The target is an HTH cro/C1-type domain-containing protein from Actinomycetes: MSPVRRGDSLPIYNRIGVLRAERGMSRAQLAGLIDVNPQTVGALERGDHYPSLDLAFRISWVFELPVEAIFSRTEFGPLSTELYRTGRPPSTTGSGESSHA

The starting binder is a nanobody: QVQLVESGGGLVQAGGSLRLSCAASGRISSVGAAGWFRQAPGKERESVAAINSSGSSTHYADSVKGRFTISRDNSKNTVYLQMNSLKPEDTAVYYCAALIRTEDNPRRSRLYWGQGTQVTVSS

Backbone model:
Amino acid sequence: MSPVRRGDSLPIYNRIGVLRAERGMSRAQLAGLIDVNPQTVGALERGDHYPSLDLAFRISWVFELPVEAIFSRTEFGPLSTELYRTGRPPSTTGSGESSHA
Amino acid sequence: QVQLVESGGGLVQAGGSLRLSCAASGRISSVGAAGWFRQAPGKERESVAAINSSGSSTHYADSVKGRFTISRDNSKNTVYLQMNSLKPEDTAVYYCAALIRTEDNPRRSRLYWGQGTQVTVSS
Repeated sequence: MSPVRRGDSLPIYNRIGVLRAERGMSRAQLAGLIDVNPQTVGALERGDHYPSLDLAFRISWVFELPVEAIFSRTEFGPLSTELYRTGRPPSTTGSGESSHA
Repeated sequence: QVQLVESGGGLVQAGGSLRLSCAASGRISSVGAAGWFRQAPGKERESVAAINSSGSSTHYADSVKGRFTISRDNSKNTVYLQMNSLKPEDTAVYYCAALIRTEDNPRRSRLYWGQGTQVTVSS
């Protein structure tokens, strides 16, 4: 049987890898701050495992972002990055990653 | 310049106690999540304990649960590790790490590390 991240099994997308890298954290360092092993962080980033609600809140507290800025039922795109950075979609989607506002 | 400085390490007999402090200094806007990590000779660095920005949630490695307590005083930008019932296997260099927002860049925290403090537990 396919893993739970299939479309018909309600996939959850995440930006954990991007957000921890922006803060200078390795997987092991994030794992330590949220009390999981580093393999668990890797699995979460790949979508192989989904976090419990409690773990999602611990991740939210580390990044100081709402859960919805980190996890989504729809794929993140360039506009999603700008939305969570600014609160509303911008009129342009340019090189938002390099500007990191 | 932002720095994390650990203190409180030293030599102690098995069964004894030590309290580590990690003070953040410089032009700091806030200190977020923080943790203690350790590295014994010949081993990889491992997490010991972590605490969220408010101090309302803490997490510990299985090997230290019930013996170590992480805490913080946000008025002093300081994180603590109370280590009780110390064992020789707790011997390591202990490192503090914290997500810090600086006054110059308050929009996004970055991870900072201390230089480490040696803890040696003799049998």

The site is mostly helical. The binder's CDR3 meets target Glu22, Arg23, Met25, Val62 and Glu64, its CDR2 covers Leu33, Asp35, Arg58 and Trp61, and its framework rests against Gln29 and Gly32. Numbering is sequential along each chain, with no antibody scheme. All structures and binding outcomes here are computed, not measured. Each trial alters the baseline, the best binder so far.

The first trial, leucine 111 to alanine, weakens predicted binding. Leu111 lies against target Met25 and Gln29 and makes a main-chain hydrogen bond to Arg23, whereas the variant cannot be placed reliably. Alanine could still make that bond, so the loss is probably one of side-chain packing.

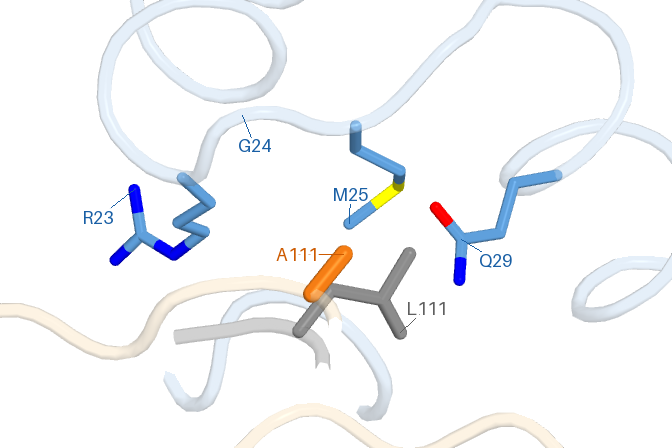
Leucine 111 to alanine near target Arg23, Met25 and Gln29, with the old side chain gray, the new one orange and target residues blue. In every panel, a dashed line is a polar contact in that particular model; the description keeps to bonds found in a majority of the models.

When arginine 107 to lysine is introduced, the modelled complex is about as tight. Arg107 sits near the like-charged target Arg85, while lysine finds no lasting partner. That proximity seems to cost little.

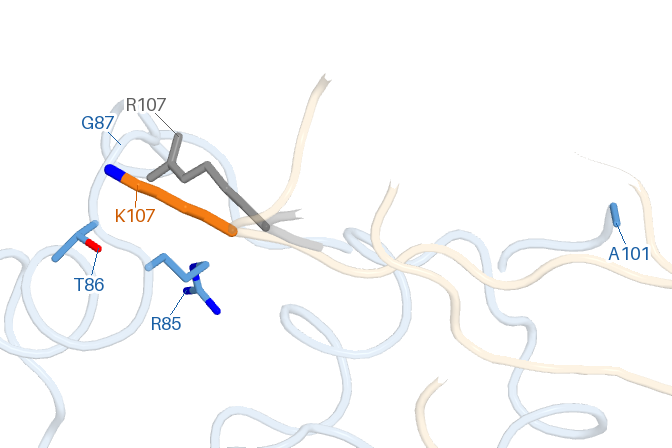
Arginine 107 to lysine near target Arg85 and Thr86.

The variant combining alanine 50 to tyrosine with histidine 59 to arginine loses predicted strength against the baseline. Ala50 touches target Leu33, and His59 meets Asp35 and Arg58. The new pose is uncertain, and either larger side chain might crowd this surface.

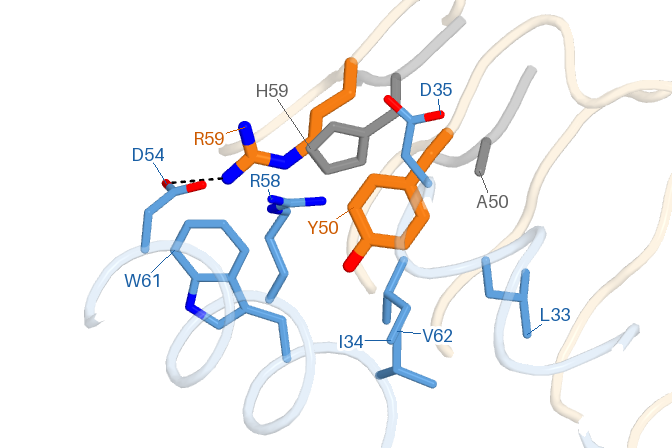
Alanine 50 to tyrosine and histidine 59 to arginine near target Leu33, Asp35 and Arg58.

Changing arginine 101 to isoleucine decreases computed affinity. Arg101 forms a salt bridge with target Glu64, which a hydrocarbon side chain cannot do. That loss may be why no dependable pose emerges.

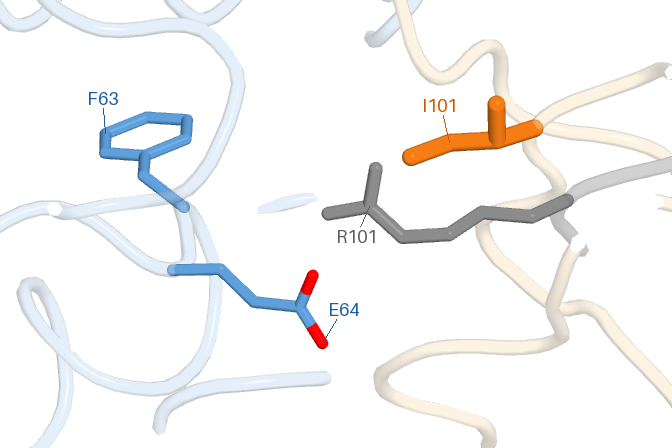
Arginine 101 to isoleucine near target Phe63 and Glu64.

With arginine 108 to tyrosine installed, the nanobody is predicted to be an inferior binder. Arg108 lies along target Glu22 and pairs with its charge. The variant's placement is unclear, so a poor fit for the rigid ring is only a possibility.

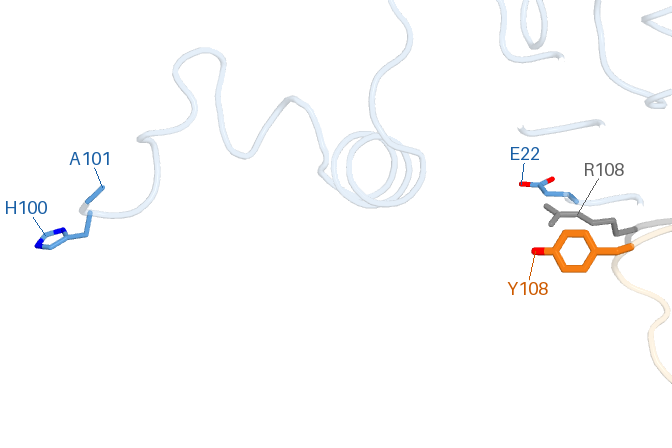
Arginine 108 to tyrosine near target Glu22.

The predicted consequence of leucine 99 to isoleucine is weaker binding. Leu99 nestles among target Arg23, Met25 and Val62, but its isomer yields no trustworthy complex. With size and hydrophobicity alike, the branch point probably matters.

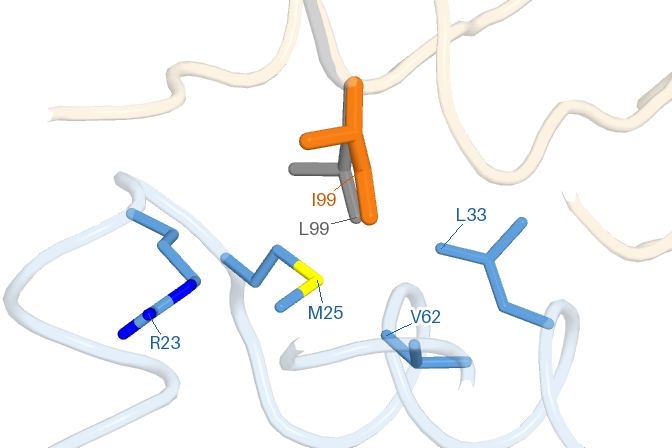
Leucine 99 to isoleucine, superposed, near target Arg23, Met25 and Val62.

When arginine 108 to valine and arginine 110 to histidine are introduced, the modelled complex is tighter. Val108 gives up the salt bridge but contacts both target Glu22 and Arg23, and His110 settles against Arg23, which Arg110 only grazed. Elsewhere, binder Ser47 gains a hydrogen bond to the target's Gly32 backbone, and binder Arg101 comes near the like-charged Arg23. Less positive charge and closer packing around Arg23 may explain the gain, though neither replacement can be credited alone. Both enter the baseline.

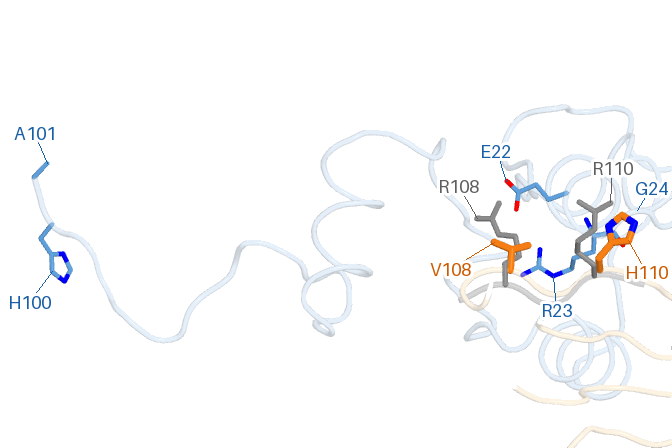
Arginine 108 to valine and arginine 110 to histidine near target Glu22 and Arg23.

The variant with leucine 99 to arginine and leucine 111 to isoleucine loses a great deal of predicted strength. Both leucines contact target Met25, and without them the pose is unresolved. A positive charge between target Arg23 and nonpolar side chains could be costly, but this trial cannot separate the replacements.

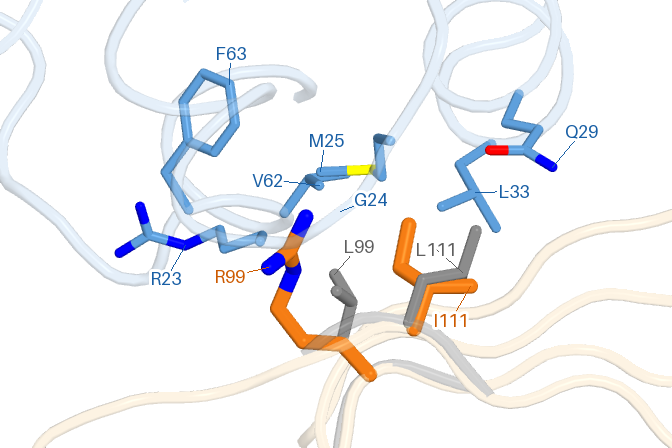
Leucine 99 to arginine and leucine 111 to isoleucine, superposed, near target Arg23, Met25 and Val62.

Together, glycine 35 to arginine and leucine 99 to glycine sharply decrease computed affinity. Binder Gly35 just brushes target Leu33, so arginine may lack room, while Gly99 has no side chain to offer Met25 and Val62. Either could explain the absence of a credible pose.

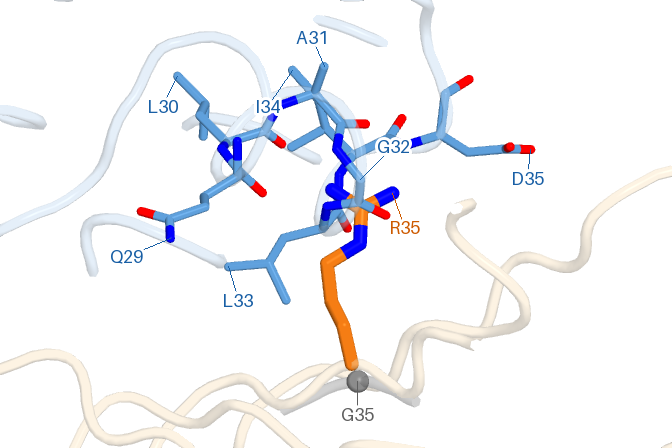
Glycine 35 to arginine, superposed, near target Gly32 and Leu33.

With serine 109 to asparagine installed, the nanobody is predicted to be a superior binder. Serine scarcely reaches target Glu22 and Arg23, whereas the longer amide hydrogen-bonds to Arg23 and the Val62 backbone, plausibly tying the two helices to CDR3. Binder Arg101 also loses its close approach to Arg23. Asn109 is kept.

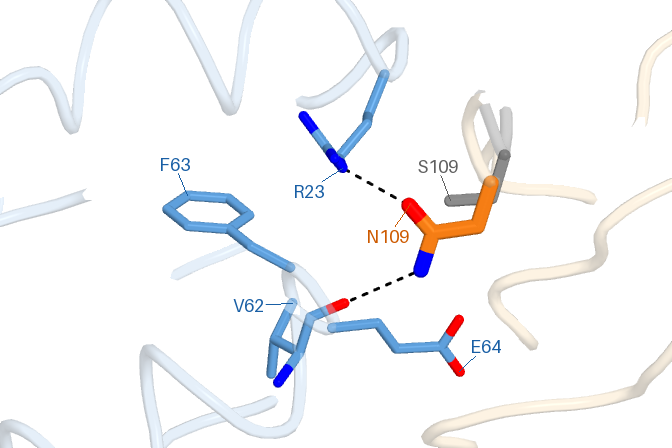
Serine 109 to asparagine near target Arg23 and Val62.

The predicted consequence of serine 53 to glycine is stronger binding. Ser53 only skims target Glu64 and glycine makes no persistent contact, so the contacts do not explain this. Added backbone freedom in CDR2 is one guess. Gly53 joins the baseline.

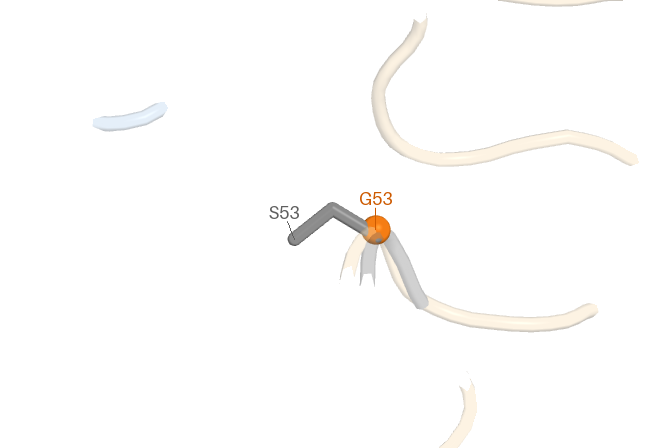
Serine 53 to glycine, superposed, with no target residue close enough to draw.

When histidine 59 to asparagine and arginine 107 to glutamine are introduced, the modelled complex is essentially as tight. In this baseline, His59 hydrogen-bonds to the backbone of target Leu33 and Asp35 and touches Ile34 and Asp35. Asparagine retains the Leu33 bond and Asp35 contact, which apparently suffice, and Gln107 drops a marginal contact with target Arg85. Neither is adopted.

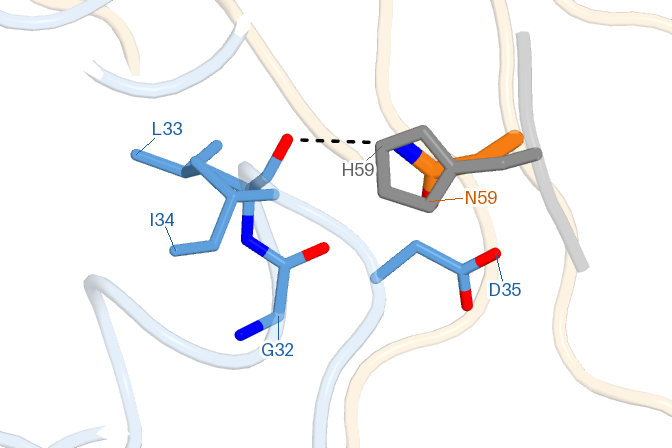
Histidine 59 to asparagine near target Leu33, Ile34 and Asp35.

The variant with glycine 32 to asparagine and arginine 101 to histidine falls far below the baseline in predicted strength. Binder Gly32 sits at the fringe of target Glu64, Arg101's salt-bridge partner, and the variant has no reliable pose. A shorter, mostly neutral histidine would struggle to keep that bridge, though Asn32 may also disturb CDR1.

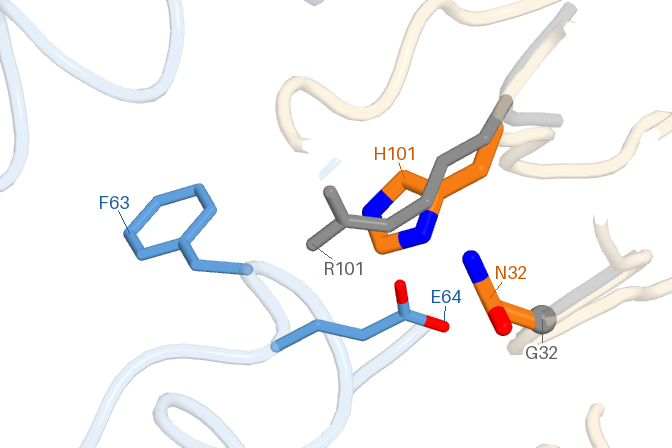
Glycine 32 to asparagine and arginine 101 to histidine, superposed, near target Phe63 and Glu64.

On its own, leucine 111 to isoleucine leaves computed affinity about unchanged and is not kept. Isoleucine preserves the main-chain bond to target Arg23 and the contacts with Met25 and Gln29, adding Gly24. This points to Arg99 as the problem in the earlier pairing, although the baseline has since changed.

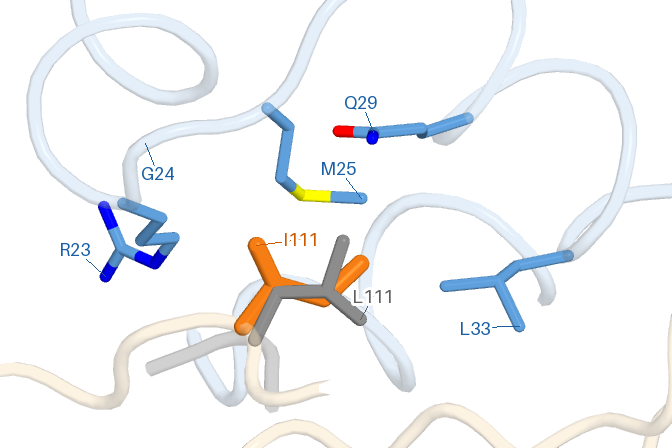
Leucine 111 to isoleucine near target Gly24, Met25 and Gln29.

With asparagine 52 to isoleucine and leucine 111 to phenylalanine installed, the nanobody is predicted to be a better binder. Asn52 touches target Trp61, Ile52 reaches Arg58 as well, and Phe111 keeps leucine's partners. The pose shifts, and binder Phe37 loses a contact with target Leu33. More nonpolar surface against Trp61 and Met25 could account for the gain, but the contributions cannot be separated. Both are carried forward.

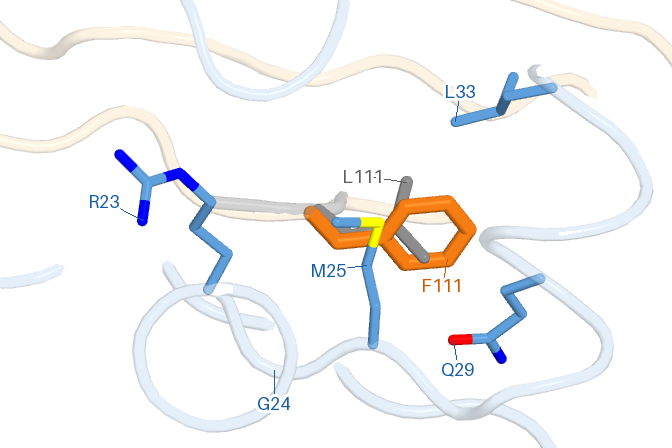
Leucine 111 to phenylalanine, superposed, near target Arg23, Met25 and Gln29.

The predicted consequence of histidine 59 to aspartate with aspartate 104 to proline is much weaker binding. His59 lies against target Asp35, Asp104 has no regular partner, and the variant's position is uncertain. Asp59 might repel Asp35, or proline might distort CDR3.

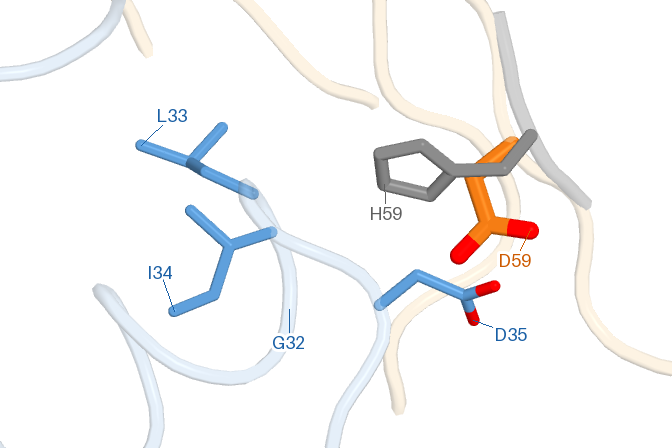
Histidine 59 to aspartate, superposed, near target Leu33 and Asp35.

When serine 56 to aspartate is introduced, the modelled complex is about as tight. Serine's slight contact with target Trp61 disappears, the pose shifts, and binder Phe111 picks up target Leu33. Position 56 seems peripheral, and the baseline stands.

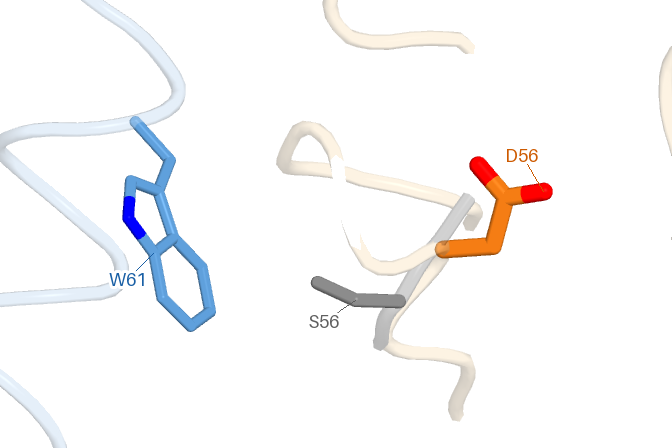
Serine 56 to aspartate near target Trp61.

The best design carries Ile52, Gly53, Val108, Asn109, His110 and Phe111, has a confidently modelled interface, and is predicted to bind far better than the start: QVQLVESGGGLVQAGGSLRLSCAASGRISSVGAAGWFRQAPGKERESVAAIIGSGSSTHYADSVKGRFTISRDNSKNTVYLQMNSLKPEDTAVYYCAALIRTEDNPRVNHFYWGQGTQVTVSS

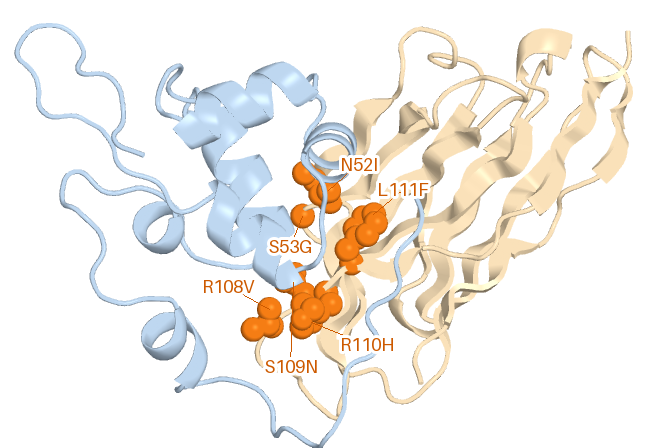
The final complex, with the target pale blue, the binder pale orange and side chains that differ from the start as orange spheres.

For this target, the predictions favor a CDR3 gathered around Arg23. In the binder, that means leucine at 99 against target Met25 and Val62, a sizeable hydrophobic residue at 111 over Met25 and Gln29, and asparagine at 109 bridging Arg23 and the Val62 backbone. Valine at 108 and histidine at 110, favored as a pair, complete the cluster, while arginine at 101 supplies the salt bridge to target Glu64.

In CDR2, they favor glycine at 53, histidine or asparagine at 59 beside target Asp35, and isoleucine at 52 against Trp61 and Arg58, the last tested only with Phe111. Binder positions 56 and 107 appear tolerant. The predictions argue against shrinking 111 to alanine, replacing Leu99 or Arg101, and putting tyrosine at 108. Bulk at binder positions 35 and 50 and charge at 59 are also suspect, though each was tried only alongside another replacement.